User: What surface does this nanobody cover on its target, a DUF4157 domain-containing protein from Bacteroidota?

Target: MLTKINIKEDTFIAKIAARNLKQSKMAITIGNTIYLYNVSKQDFLSDNHWLCHELKHVQQFQEYGYFNFIFKYLWESLQKGYYNNRFEIEARNAKTDFELLNKFHIN

Starting nanobody: QVQLQESGGGLVQAGGSLRLSCAASGYSISDFIMAWYRQAPGKEREFVAAIFDGGNTNYADSVKGRFTISRDNAKNTVYLQMNSLKPEDTAVYYCAAVYARLYILQYYWGQGTQVTVSS

Predicted starting complex, target first:
């Protein structure tokens, strides 16, 4: 059974992430939910590279568990910063892994 | 806003020791991950050590076994004990208070203190 992905528009948590990363648009993944800021659900879903990036984060939550992934991610960010965080590197490398689109049920 | 003031830097011979202090005001250090970073001339600022409110610590590989981060919540102060110093440890050392919102980090920086290790 495929994991269901929830997508929420105009979220406060994604707005905070956008400000911290100095981005005008944002998607942030927590568990199996993708939180958006300043981008519509339709526009996000039409960008397969961005969608695959966030779906890799869903897989990371599934692999490590919710709290364990958050702790591992924080340690990586403290040591290497956002861009060189190994989990962000994995997600950026997944942008062209379109098999990810087949592994989830996306509304 | 949290304000951070480092002290304890200076000139020391290789193999020697220094203890850096970071006094915080405005907020309790228990609200933050407290960390030390350093920046050598011409290089990017790099992670040295961090301590969580619960006492968990993490160190850069280059300083493990030589440096110890600690805190005193009553004095609102964080320390970096630096032993077995090497010339490559020469840098400006910055204290940071790091506020974590889930896995998003917000940093507040001190002004830095110079550490110079002569051979």
């Amino acid at each position: 059974m495929l994991t269901k992905i929830n997508i929420k528009e105009d979220t406060f948590i994604a707005k905070i992430a956008a400000r911290n990363l100095k981005q005008s648009k944002m998607a942030i993944t927590i568990g199996n939910t993708i939180y958006l800021y300043n981008v519509s659900k339709q526009d996000f879903l039409s960008d397969n590279h961005w969608l695959c990036h966030e779906l890799k984060h869903v897989q990371q939550f599934q692999e490590y568990g919710y709290f364990n992934f958050i702790f591992k991610y924080l340690w990586e960010s403290l040591q290497k910063g956002y861009y060189n965080n190994r989990f962000e590197i994995e997600a950026r490398n997944a942008k062209t892994d379109f098999e990810l689109l087949n592994k989830f049920h996306i509304n | 806003q949290v304000q951070l003031q480092e002290s304890g830097g200076g000139l020391v011979q290789a193999g020697g020791s220094l203890r850096l202090s970071c006094a915080a005001s405005g907020y309790s250090i228990s609200d933050f991950i407290m960390a030390w970073y350093r920046q050598a001339p011409g290089k990017e600022r790099e992670f040295v050590a961090a301590i969580f409110d619960g006492g968990n610590t993490n160190y850069a590989d280059s300083v493990k076994g030589r440096f110890t981060i600690s805190r005193d919540n009553a004095k609102n102060t964080v320390y970096l004990q630096m032993n077995s110093l090497k010339p490559e440890d020469t840098a400006v050392y910055y204290c940071a208070a790091v506020y974590a919102r889930l896995y998003i980090l917000q940093y507040y920086w001190g002004q830095g203190t110079q550490v110079t290790v002569s051979s």

Reply: It covers a largely hydrophobic patch formed by several helices and a short strand. Every structure and binding outcome here comes from computed models of the complex, with nothing measured. Residues are numbered sequentially along each chain, not by an antibody scheme, and each variant is compared with the baseline, the best design so far.

User: Where does L102G, in CDR3, land relative to the starting baseline?

Reply: About level in predicted binding, so leucine stays. Binder Leu102 rests against target Ile30, whereas glycine only grazes target Ile70 and Leu74. Leucine apparently adds little here.

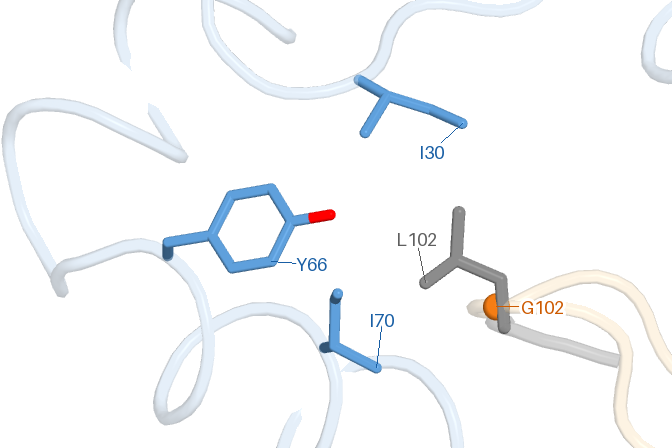
L102G, with the old residue gray, the new one orange, and target Ile30, Tyr66 and Ile70 blue. Only one of the repeated predictions is pictured each time, with dashes for its possible hydrogen bonds; a bond that most other predictions lack is treated as absent in the text.

User: Does N58D, in CDR2, bring stronger binding?

Reply: No, predicted binding weakens sharply. Binder Asn58 lies against target Trp75 and hydrogen-bonds to Gln79; with aspartate, the nanobody cannot be placed reliably. The added charge or the lost hydrogen-bond donor may be responsible.

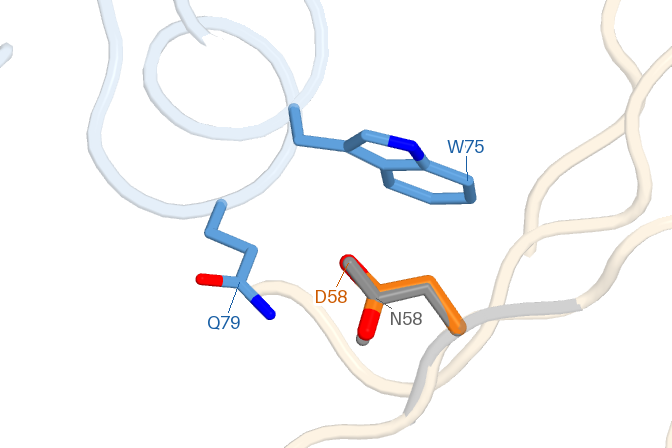
N58D laid onto the earlier pose, with target Trp75 and Gln79.

User: Would Y107V, in CDR3, help or hurt?

Reply: It is predicted to hurt badly. Binder Tyr107 only brushes target Ser77 and Leu78, yet valine leaves no trustworthy model of the complex. Such light contacts don't explain so large a loss.

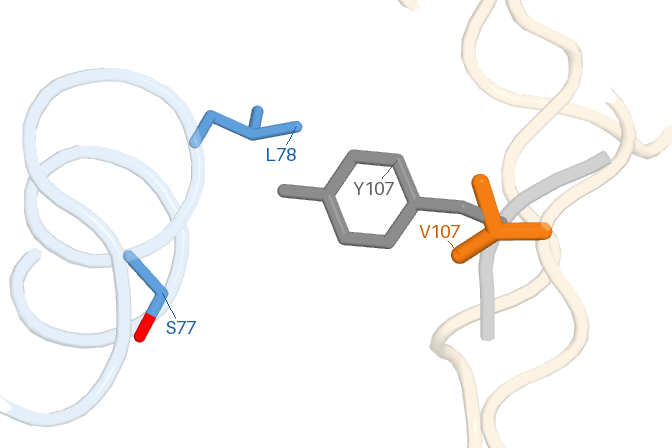
Y107V laid onto the earlier pose, with target Ser77 and Leu78.

User: Can you tell me whether L102V makes this a weaker binder?

Reply: It makes a much stronger one in the predictions, and becomes the baseline. Binder Val102 keeps leucine's contact with target Ile30 and adds Ile70. Its compact, branched shape probably fits better between the two isoleucines.

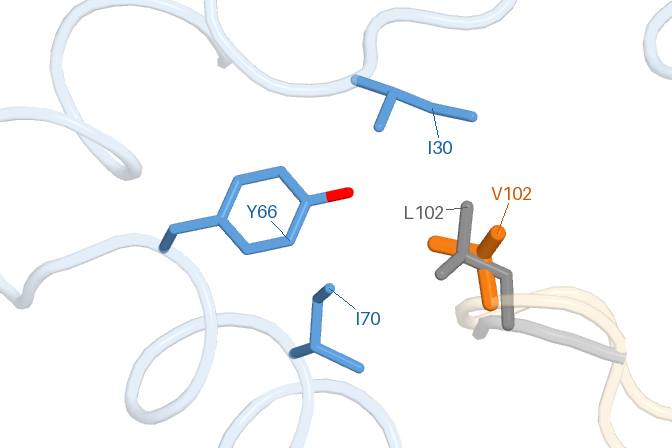
L102V with target Ile30, Tyr66 and Ile70.

User: Is Y107A bad news for binding?

Reply: Yes, modelled binding suffers greatly. Trimming binder Tyr107, near target Ser77 and Leu78, to a methyl group leaves the docking uncertain. The ring might support the shape of CDR3.

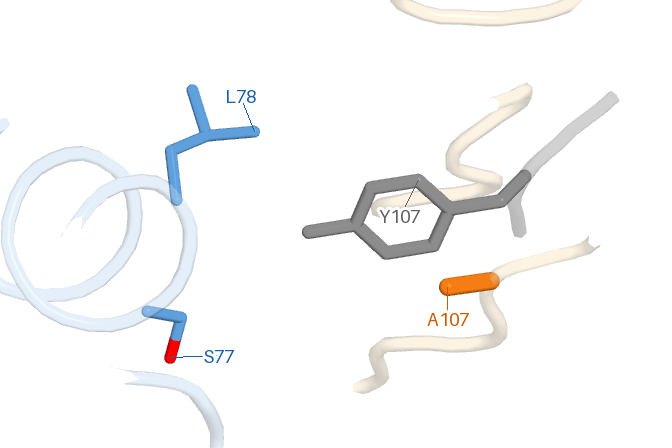
Y107A with target Ser77 and Leu78.

User: Where does Y103S, in CDR3, rank against the baseline?

Reply: Far below it in predicted binding. Binder Tyr103 nestles among target Ile28, Phe61, Ile70, Tyr73 and Leu74 and hydrogen-bonds to the Thr29 backbone. Serine retains only Tyr73, presumably leaving a hydrophobic pocket mostly empty.

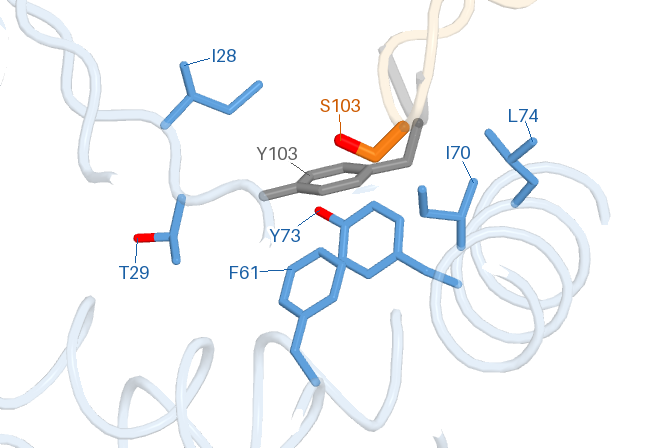
Y103S with target Ile28, Thr29, Phe61, Ile70, Tyr73 and Leu74.

User: Does L105Y, further along that loop, strengthen binding?

Reply: No, expected binding falls steeply. Binder Leu105 sits against target Leu74, Ser77 and Leu78, while its backbone hydrogen-bonds to target Asn20. Tyrosine yields no dependable arrangement, perhaps because it is too long and rigid for the space.

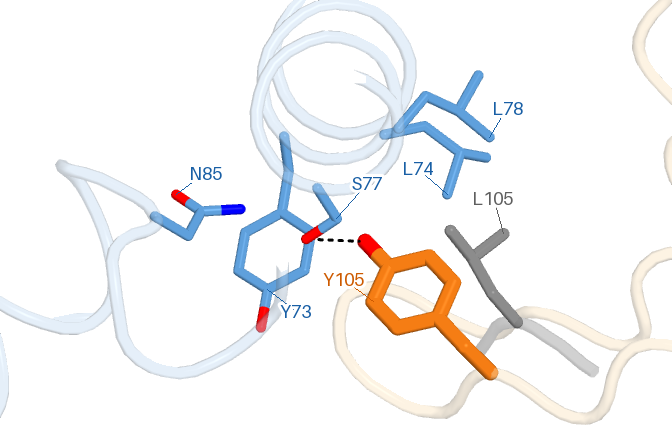
L105Y with target Tyr73, Leu74, Ser77, Leu78 and Asn85.

User: Would the neighbouring swap I104N help or hurt?

Reply: It hurts severely, by prediction. Binder Ile104 contacts target Ile13, Ala17, Asn20 and Ile28, and with asparagine the binding mode is unclear. A polar amide likely suits this mostly greasy site poorly.

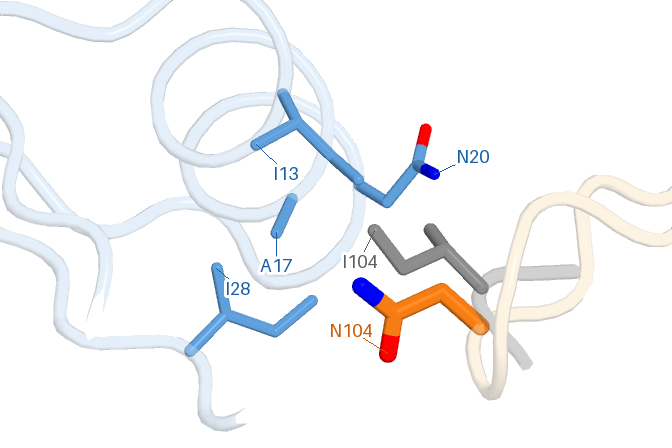
I104N with target Ile13, Ala17, Asn20 and Ile28.

User: I wonder whether I104T makes the binder weaker.

Reply: Yes, it is computed to be far weaker, with no convincing placement on the target. Threonine branches like isoleucine but is smaller and more polar, so branching alone seems insufficient beside target Ile13, Ala17 and Ile28.

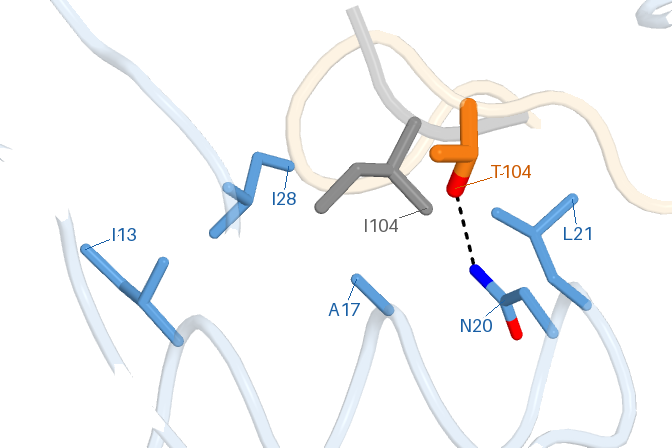
I104T with target Ile13, Ala17, Asn20, Leu21 and Ile28.

User: Does Y103F spell trouble for binding?

Reply: Yes, predicted binding drops a long way. The binder's ring still meets target Ile28, Phe61, Ile70 and Tyr73, but loses Leu74 and the hydrogen bond to the Thr29 backbone. This suggests tyrosine's hydroxyl anchors the ring to the strand.

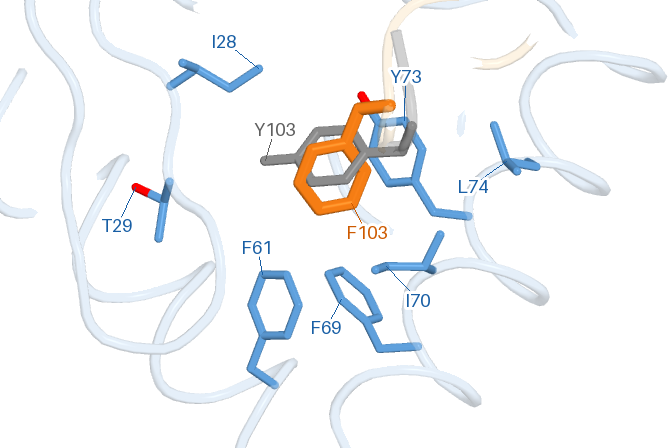
Y103F with target Ile28, Thr29, Phe61, Phe69, Ile70, Tyr73 and Leu74.

User: Where does D53W, in CDR2, land?

Reply: Above the baseline in predicted binding, so it is carried forward with L102V. Binder Asp53 has no consistent partner, whereas tryptophan reaches target Phe71 and Leu74. Covering these nonpolar residues with a broad ring plausibly explains the gain. Elsewhere, binder Tyr107 settles against target Leu78, and binder Tyr103 loses target Ile28.

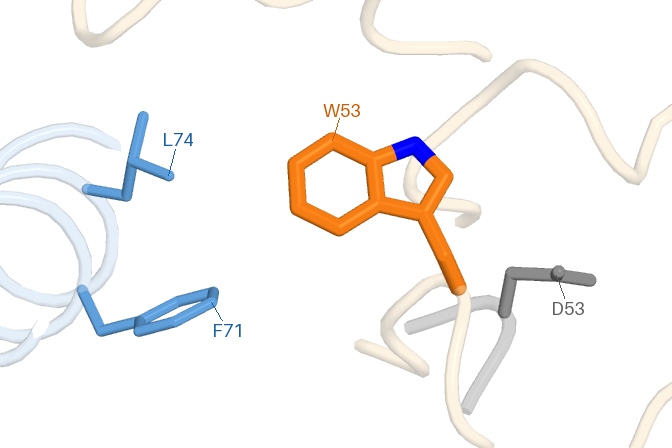
D53W with target Phe71 and Leu74.

User: Does N56S, also in CDR2, give tighter binding?

Reply: No, modelled binding roughly matches the baseline, which stays unchanged. Binder Asn56 makes no lasting contact and serine merely skims target Phe71, so the position looks peripheral.

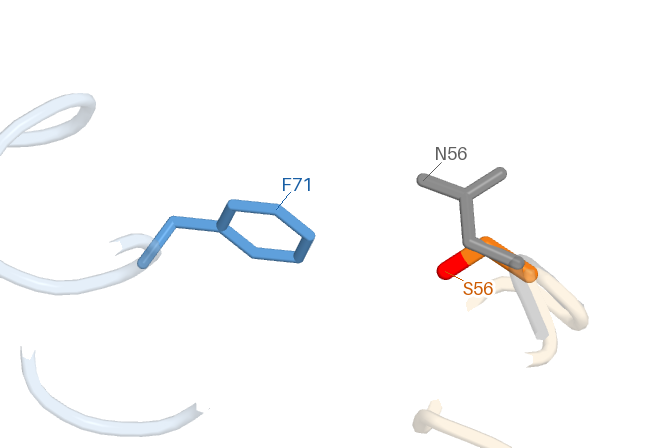
N56S with target Phe71.

User: Would Y107N help or harm the interaction?

Reply: It is expected to do great harm. Binder Tyr107 now leans on target Leu78, and asparagine gives that up, although binder Tyr103 regains target Ile28. As with valine and alanine, a smaller side chain seems unable to replace the ring.

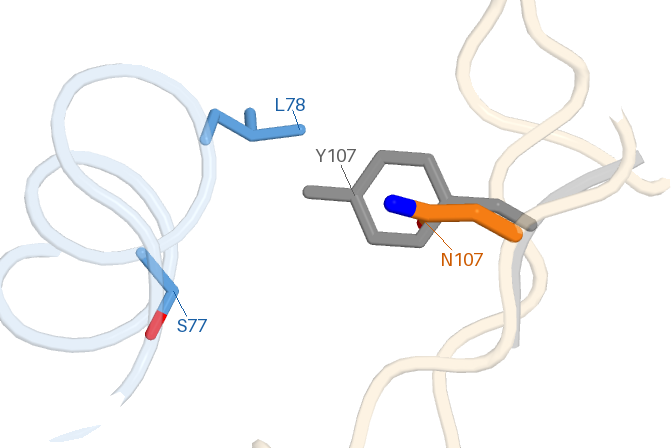
Y107N with target Ser77 and Leu78.

User: Can you say whether Q106T, in CDR3, weakens the binder?

Reply: It is predicted to strengthen it, in fact, and joins the baseline. Binder Gln106 has no regular contact, while threonine hydrogen-bonds to target Asn20; binder Phe52 also picks up target Trp75. The shorter side chain may hold its polar group at a better distance for that bond.

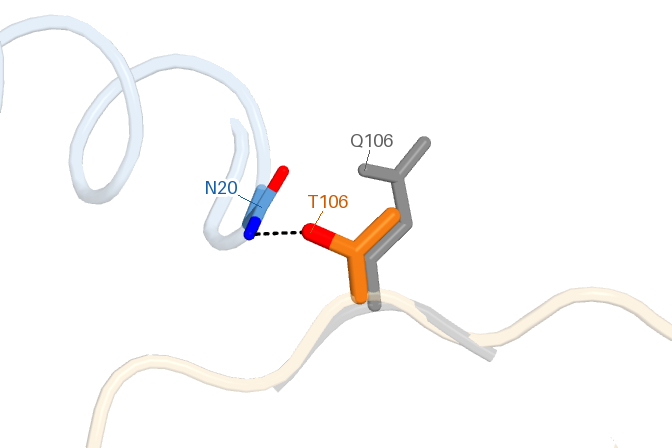
Q106T with target Asn20.

User: Is Y103F bad news on this updated baseline?

Reply: Yes, computed binding suffers. Phenylalanine gains target Phe69 but loses Leu74 and the Thr29 backbone bond, and binder Thr106 loses its bond to target Asn20. New contacts from binder Ala100 to target Leu74, and from binder Ile104 to target Ile16 and Asn20, apparently don't compensate.

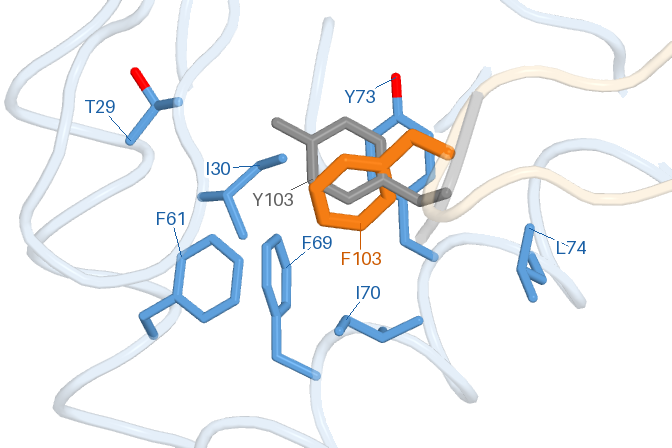
Y103F with target Thr29, Ile30, Phe61, Phe69, Ile70, Tyr73 and Leu74.

User: Where does V102T stand against the baseline?

Reply: Below it in predicted binding. Threonine keeps valine's contact with target Ile30 but not Ile70, while binder Tyr103 trades packing against target Leu74 for Thr29. Valine and threonine have similar shapes, so the added polarity is the likely cost.

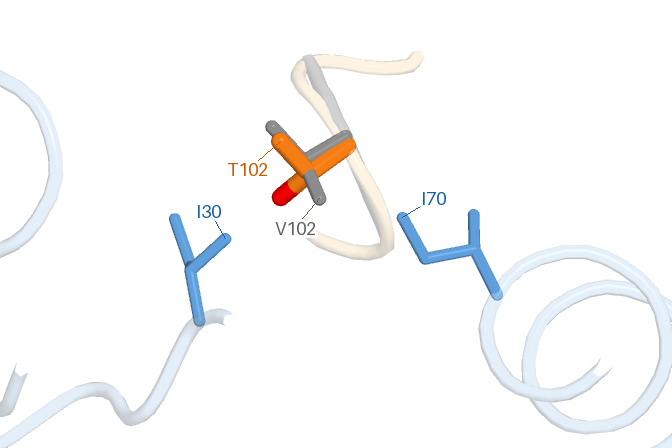
V102T with target Ile30 and Ile70.

User: Which design comes out best overall?

Reply: The L102V/D53W/Q106T variant, which is predicted to bind far better than the start and has a confidently modelled interface.

Its sequence: QVQLQESGGGLVQAGGSLRLSCAASGYSISDFIMAWYRQAPGKEREFVAAIFWGGNTNYADSVKGRFTISRDNAKNTVYLQMNSLKPEDTAVYYCAAVYARVYILTYYWGQGTQVTVSS

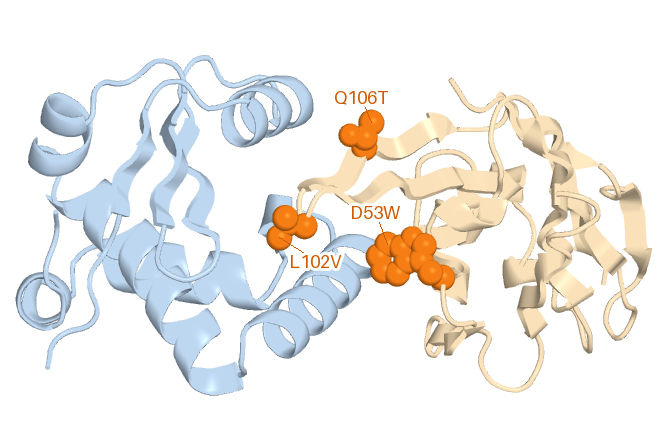
The whole final complex, with the target pale blue, the binder pale orange and the L102V/D53W/Q106T side chains as orange spheres.

User: What does this target want from a binder?

Reply: The predictions favor a hydrophobic CDR3 secured by a few hydrogen bonds. On the binder, that means compact, nonpolar Val102 against target Ile30 and Ile70, and Tyr103 with both its pocket-filling ring and its hydroxyl for the target Thr29 backbone. Aliphatic Ile104 and Leu105 follow, then Thr106 bonding to target Asn20 and aromatic Tyr107 beside target Leu78.

Binder Ile33, Tyr37, Phe47, Phe52 and Val98 also surround target Leu78, though no variant tests them. In CDR2, neutral Asn58 is favored beside target Trp75. So is tryptophan over aspartate at binder position 53, although its direct contacts do not persist in the final model, leaving its role less certain.

The models argue against negative charge at binder position 58, polar side chains at 102 or 104, loss of the ring or hydroxyl at 103, a bulky tyrosine at 105 and small replacements at 107.